User: A lysine in a surface loop marks this site on a fluoroacetyl-CoA-specific thioesterase-like domain-containing protein. Here are the sequences.

Target: MSLEIGTKATIDYKVLNKDLAANLQISKDDAFPEVFATARMVALMECSAAKMMLPLLKDGELSVGVEVNIKHLAPTLEGDTAISTATFVGMEGKLFKFEIEVVDSGGVIGNGTHTRAIVSNERLMNGAKKRVEK

Starting nanobody, numbered sequentially: QVQLQESGGGLVQPGGSLRLSCAASGSLSSFDAVGWYRQAPGKQRELVAAINTNGGTFYADSVKGRFTISRDNAKNTVYLQMNSLKPEDTAVYYCTAYNRDLDRDYWGQGTQVTVSS

A model of the two together, with the target as the first chain:
């Protein structure tokens, strides 16, 4: 079976200290609040979509994100549970398109769209090396 | 042409178990995904479980922890072990197989599962 439009996958994720924006500093001068980081919410959203694609992968294949277009609408504290629900909404060529909503104990904290591709891990890794070789 | 035939459906009490089988007339190893959909009256079809050739699985949230999908390539058969059944699991269950290179789905005729006291 191909994925049917409307198929859903959900991940319940407890927000840990490592997931807080305050702990995702790139430089020493970065100062961010102690709430669930947008980047970590995006990672959770990607994982909920990838969960649906897993049975479609051949040996040596993975799914990778192609596009992320989201809004982060509310802050979530460490220890609360963020619940990401991805809905498959169709194909764009060979690309899988999803709508994703994230909620916590207080309601919706984010939503948006996400697009993923199936790739050969070997070809992807070799291509990454070739991009930077002289 | 691959044909899929489900068996193992029936009437069961809540908390009970059933094992669905899906026999394929061709080689299951030629499919990227094999699995089960279900459809209750008046509801949209729902992907219940799927498994790829490497044992990678997907389960709907409503059945996770209760249902287990498996495949036996030597027998060209897919199984769905359904434990701790609930009235909400009542549906027609369809075996499906998918060849991604051909973009082709194959469907069985369906088997009724009814969970009722």
């Amino acid at each position: 079976m191909s994925l049917e439009i409307g198929t859903k996958a959900t991940i319940d994720y407890k927000v840990l200290n490592k997931d807080l924006a305050a702990n995702l500093q790139i430089s020493k001068d970065d100062a961010f609040p102690e709430v669930f980081a947008t980047a970590r919410m995006v990672a959770l959203m990607e994982c909920s979509a990838a969960k649906m694609m897993l049975p479609l992968l051949k040996d040596g294949e993975l799914s990778v994100g192609v596009e992320v277009n989201i809004k982060h609408l509310a802050p979530t504290l460490e220890g609360d549970t963020a619940i990401s629900t991805a809905t498959f909404v169709g194909m764009e060529g060979k690309l899988f398109k999803f709508e994703i909503e994230v909620v916590d104990s207080g309601g919706v904290i984010g939503n948006g769209t996400h697009t993923r591709a199936i790739v050969s891990n070997e070809r992807l890794m070799n291509g990454a090396k070739k991009r930077v070789e002289k | 042409q691959v044909q899929l035939q489900e068996s193992g459906g029936g009437l069961v009490q809540p908390g009970g178990s059933l094992r669905l089988s899906c026999a394929a007339s061709g080689s299951l190893s030629s499919f990227d995904a094999v699995g089960w959909y279900r459809q209750a009256p008046g509801k949209q079809r729902e992907l219940v479980a799927a498994i790829n050739t490497n044992g990678g699985t997907f389960y709907a949230d409503s059945v996770k922890g209760r249902f287990t999908i498996s495949r036996d390539n030597a027998k060209n058969t897919v199984y769905l072990q359904m434990n701790s059944l609930k009235p909400e699991d009542t549906a027609v269950y369809y075996c499906t197989a998918y060849n991604r290179d051909l973009d082709r789905d194959y469907w069985g005729q369906g088997t009724q599962v009814t969970v009722s006291s």

How do they meet?

Reply: That lysine, target Lys58, pairs with binder Asp32 and Asp101. Binder CDR2 covers the helix ending near target Pro55, while CDR3 and the framework hold the target's N-terminus. All structures and outcomes here are computed, not measured.

User: Is N54F+F58I in CDR2 enhancing, neutral or detrimental?

Reply: Strongly detrimental, by prediction. Asn54 touches target Asp59, and Phe58 covers target Lys51, Met52 and Pro55. No reliable pose emerges; isoleucine may cover that helix poorly, though neither substitution is tested alone.

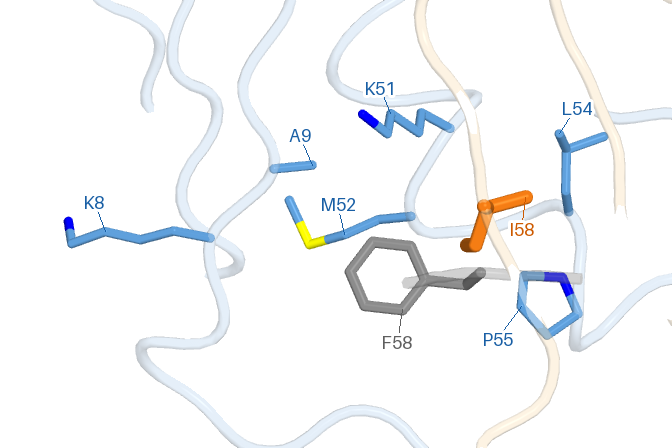
F58I near target Lys51, Met52 and Pro55, with the old side chain gray, the new orange and target residues blue. Here and below, any dashes link polar atoms that lie close in one sampled model; the description keeps to bonds found in a majority of the models.

User: What should G56N+Y98D+D105M do to binding?

Reply: Probably weaken it greatly. In CDR3, Tyr98 lies against target Met1, Ser2 and Leu56, and Asp105 hydrogen-bonds to the first two. The candidate has no dependable pose, perhaps because it puts charge beside greasy residues and removes those bonds.

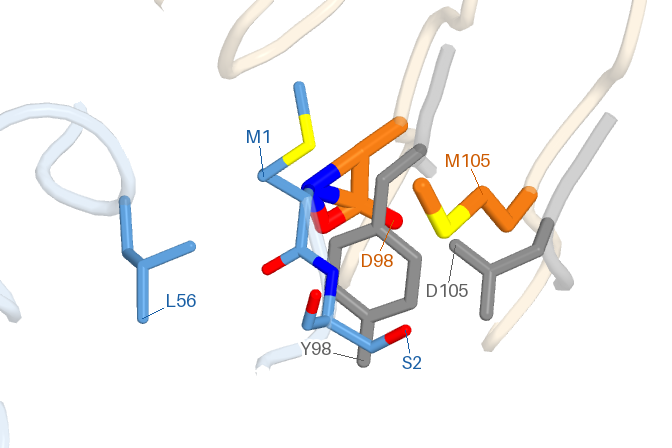
D105M and Y98D near target Met1, Ser2 and Leu56.

User: If we make D32F+D101W, do we lose affinity?

Reply: Yes, predicted affinity falls sharply. Both salt bridges to target Lys58 give way to uncharged rings, which plausibly explains why the placement becomes uncertain.

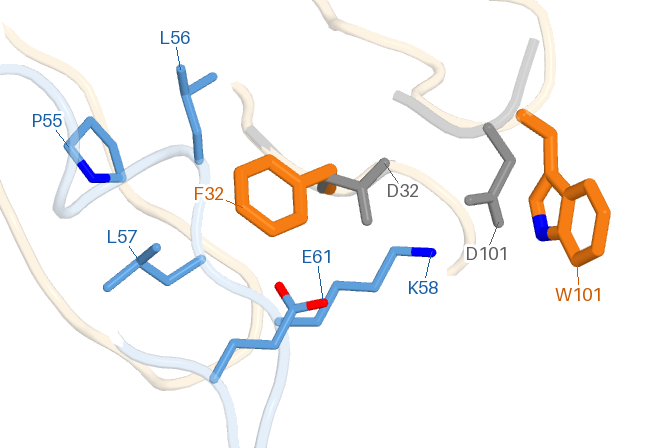
D101W and D32F, overlaid on the earlier pose, near target Lys58 and Glu61.

User: Is Y59F+Y98W+D105E an improvement or a regression?

Reply: A predicted regression. Tyr59 only grazes target Lys51, while the other two substitutions enlarge side chains at the target's N-terminus. Crowding is possible, but there is no trustworthy pose to confirm it.

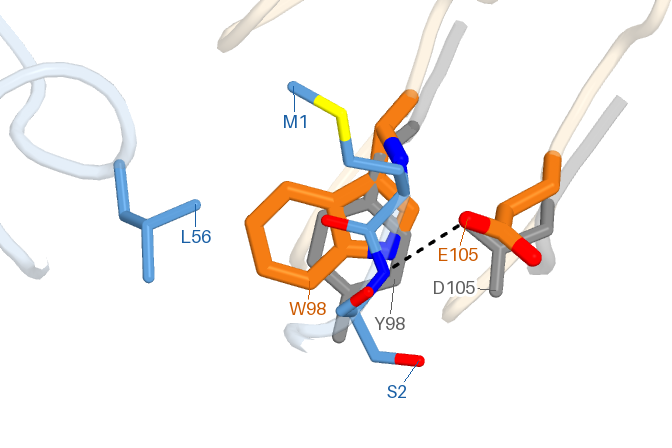
Y98W and D105E near target Met1, Ser2 and Leu56.

User: True or false: D32E+I51T outperforms the running best.

Reply: True, as modelled, and it becomes the running best. Glu32 in CDR1 keeps the bridge to target Lys58, and Thr51, like isoleucine, just brushes target Pro55. Binder Phe58 gains target Thr7 while binder Asp61 loosens from target Thr10. These shifts hardly explain the gain.

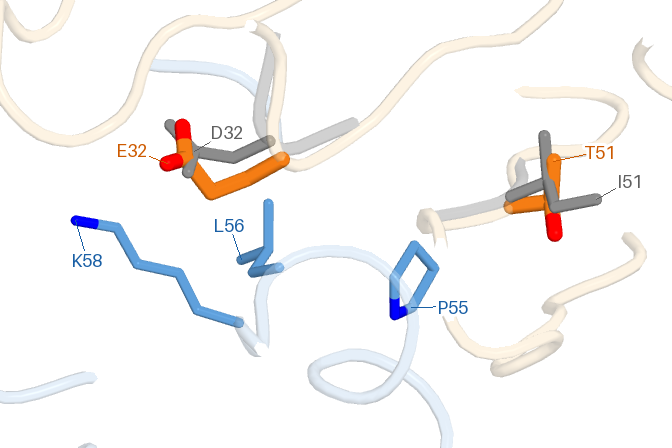
D32E and I51T near target Pro55 and Lys58.

User: Briefly: F31L+N54I+Y98K and binding?

Reply: Predicted to impair it badly. Phe31 has no lasting contact, and Asn54 touches target Asp59. Replacing Tyr98 with a charged residue beside target Met1 and Leu56 may be costly, though no clear pose forms.

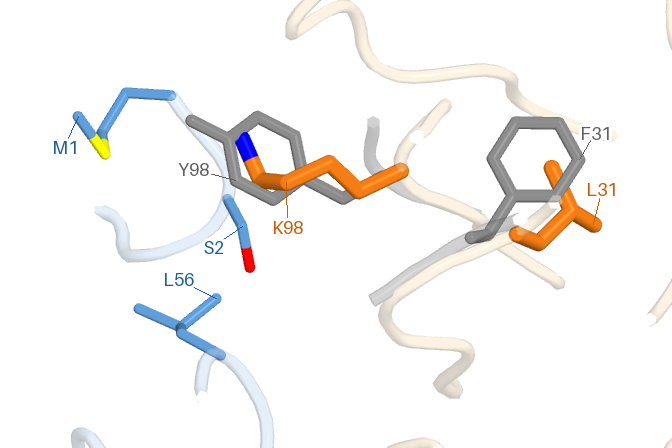
Y98K and F31L, overlaid on the earlier pose, with target Met1, Ser2 and Leu56.

User: How would you classify G56R+R100K?

Reply: Highly detrimental in the prediction, with no settled pose. Arg100 bridges to target Glu61, hydrogen-bonds to the target Leu56 backbone and rests on target Ile118. Lysine may not reach them all, and arginine could crowd Gly56's spot by target Pro55.

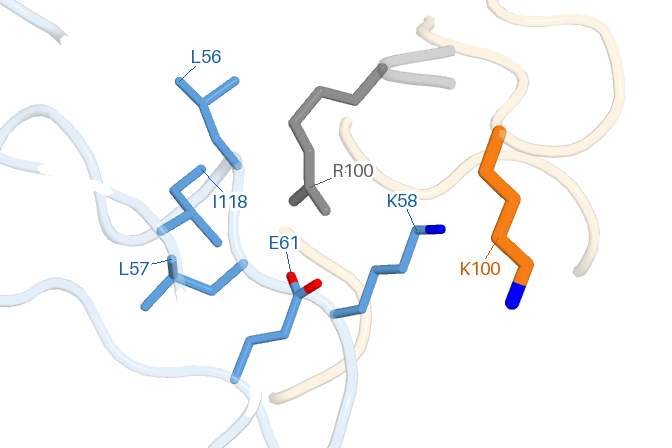
R100K, overlaid on the earlier pose, near target Leu56, Glu61 and Ile118.

User: What do you expect from F31L+E32D+N54I?

Reply: Probably stronger binding, so all three carry forward. Asp32 still bridges to target Lys58, Ile54 still touches target Asp59, and Leu31 stays off the interface, leaving the gain unexplained. It does suggest that Y98K hurt the earlier candidate sharing F31L+N54I.

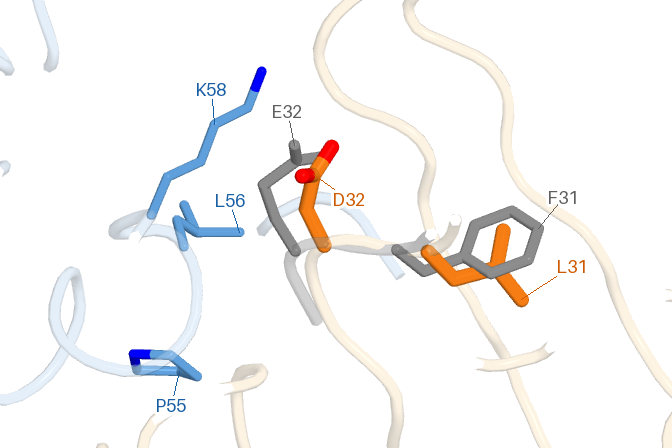
E32D and F31L with target Pro55, Leu56 and Lys58.

User: Does A33W+R100M cost affinity?

Reply: Yes, a great deal, by prediction. Methionine cannot replace Arg100's bridge to target Glu61, and tryptophan may not fit where Ala33 skims target Met1, Pro55 and Leu56. The pose is too uncertain to tell.

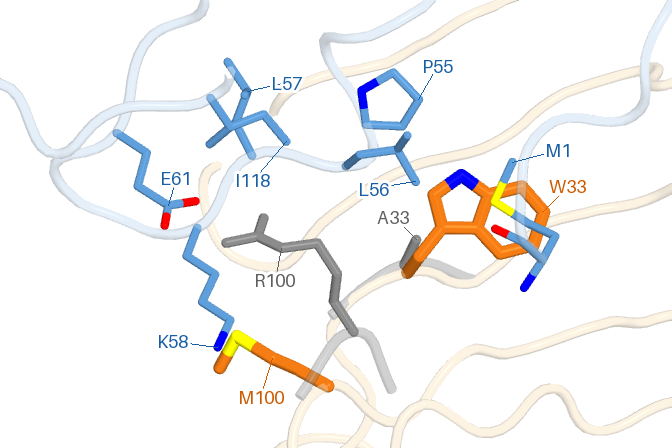
R100M and A33W, overlaid on the earlier pose, near target Pro55, Leu56 and Glu61.

User: Is L28I+G56I+Y98F a step forward or back?

Reply: A large predicted step back, with no convincing pose. Leu28 makes no stable contact, and Tyr98, by target Met1, loses only its hydroxyl. Suspicion falls on replacing Gly56, which may need to stay small or flexible.

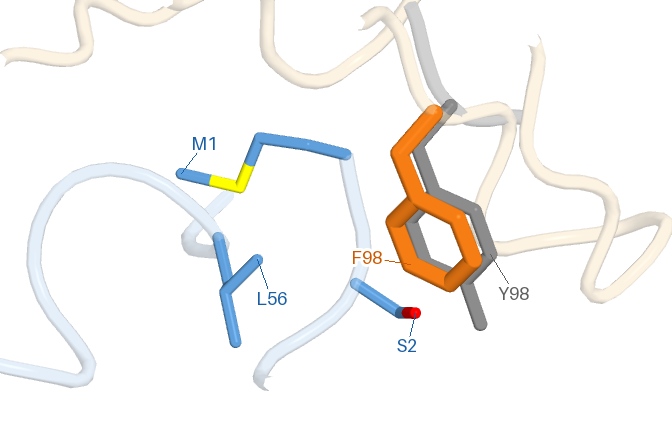
Y98F near target Met1, Ser2 and Leu56.

User: True or false: F58Y+R100L beats the running best.

Reply: False, it is expected to fall far short. Tyrosine adds a hydroxyl where Phe58 meets target Ala9, Met52 and Pro55, and leucine cannot pair with target Glu61. Either could explain the unresolved pose.

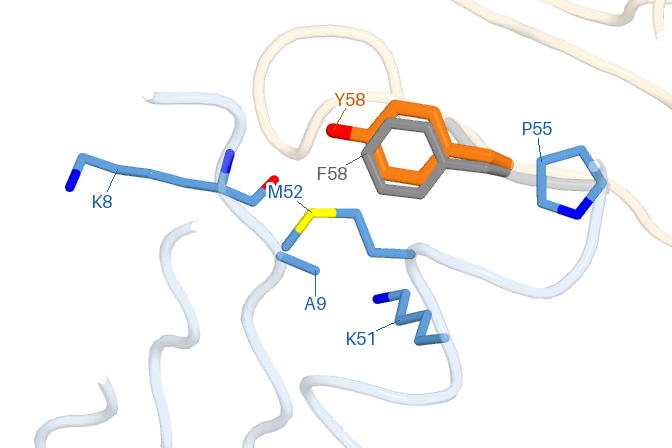
F58Y, overlaid on the earlier pose, near target Ala9, Met52 and Pro55.

User: In brief, I54H+D105W?

Reply: It severely impairs predicted binding. His54 adds contact with target Lys58 and a hydrogen bond to the target Asp59 backbone. But Trp105 lies on target Met1 and Ser2 without aspartate's hydrogen bonds, binder Tyr37 and Ala97 lose theirs there, and Asp32 loses its salt bridge. The bulky ring may displace the target's N-terminus.

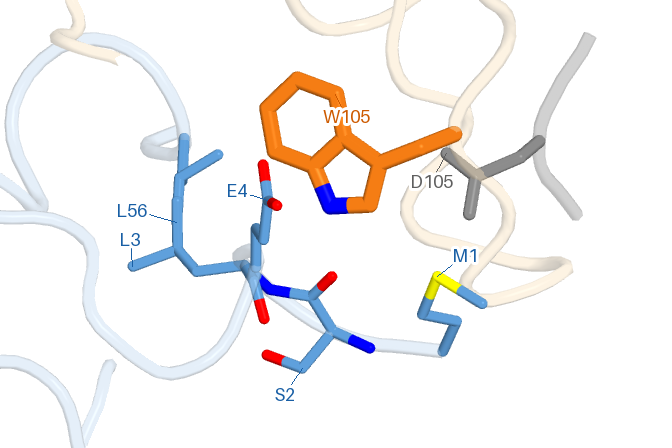
D105W near target Met1, Ser2 and Glu4.

User: Does T51I+I54N+L102P count as enhancing, neutral or detrimental?

Reply: Markedly detrimental, as computed. Ile51 still grazes target Pro55, Asn54 touches target Asp59, and Pro102 has no steady contact. Binder Leu47 loses target Met1, which explains little. Undoing two accepted substitutions may matter, or proline may constrain CDR3.

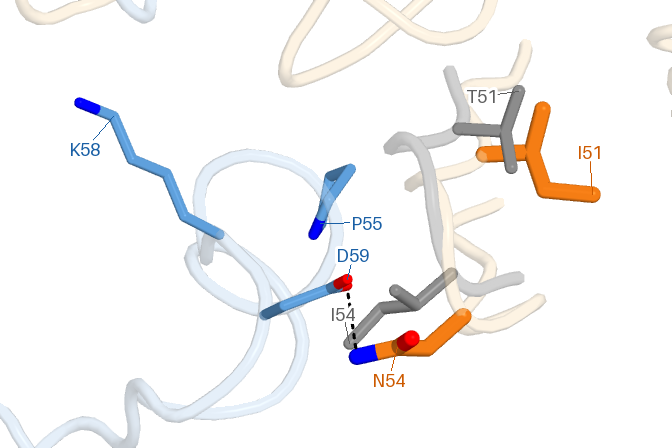
I54N and T51I near target Pro55, Lys58 and Asp59.

User: What would I54F+Y98M do to binding strength?

Reply: Probably raise it, making this the running best. Phe54 extends from target Asp59 across Leu57 and Lys58, as a broad ring can. Met98 keeps only target Met1, and Asp32's salt bridge drops out. Wider loop coverage may compensate, though neither substitution is isolated.

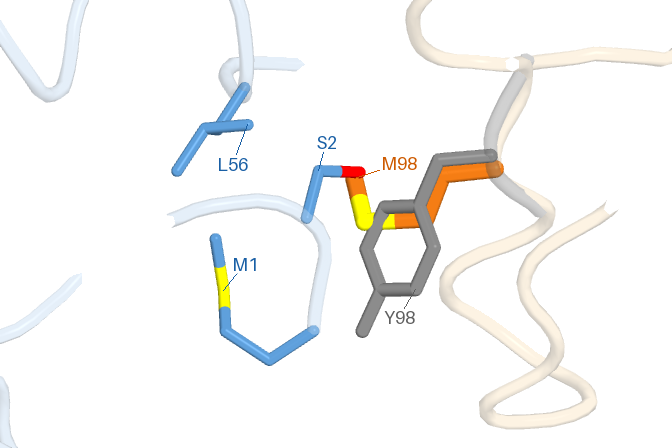
Y98M near target Met1, Ser2 and Leu56.

User: Do we lose affinity with F54W+D105L?

Reply: No, predicted affinity rises, and both are kept. Trp54 covers target Lys58 and Asp59 but loses Leu57. Leu105 trades target Met1 and the Ser2 hydrogen bond for packing against Glu4, while binder Tyr37 gains a hydrogen bond to target Thr7. Leucine may fit here more easily than tryptophan.

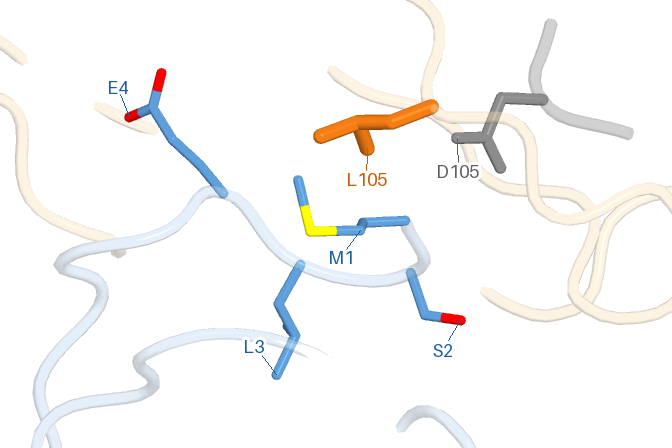
D105L near target Met1, Ser2 and Glu4.

User: Which design is best overall?

Reply: That last candidate, F31L+I51T+N54W+Y98M+D105L relative to the start. It has a confident modelled interface and is predicted to bind far better.

Final sequence: QVQLQESGGGLVQPGGSLRLSCAASGSLSSLDAVGWYRQAPGKQRELVAATNTWGGTFYADSVKGRFTISRDNAKNTVYLQMNSLKPEDTAVYYCTAMNRDLDRLYWGQGTQVTVSS

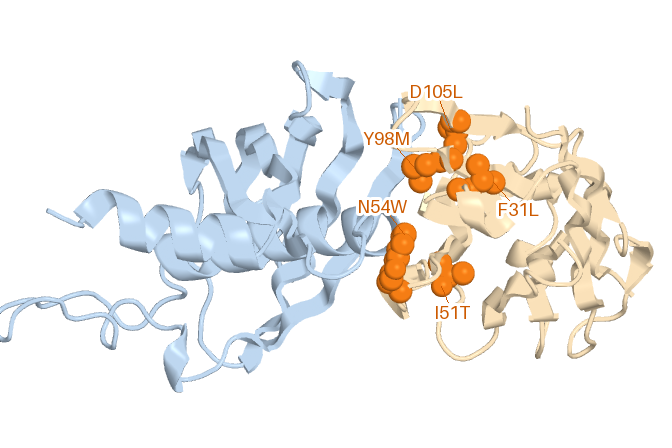
The final complex, target pale blue and binder pale orange, with changed side chains as orange spheres.

User: What does this target want from a binder?

Reply: The predictions favor acidic residues at binder positions 32 and 101 around target Lys58, Arg100 reaching target Glu61, and Phe58 over target Met52 and Pro55. They also favor a large aromatic at 54 against the target's Lys58–Asp59 loop. Toward the target's N-terminus, flexible Met98 and mid-sized Leu105 fit, with framework Tyr37 and Arg45 holding target Glu4.

They disfavor replacing binder Gly56, Phe58 or Arg100, removing both acids, putting charge at 98, or placing tryptophan at 33, 98 or 105. Since every candidate combines substitutions, each preference remains an inference.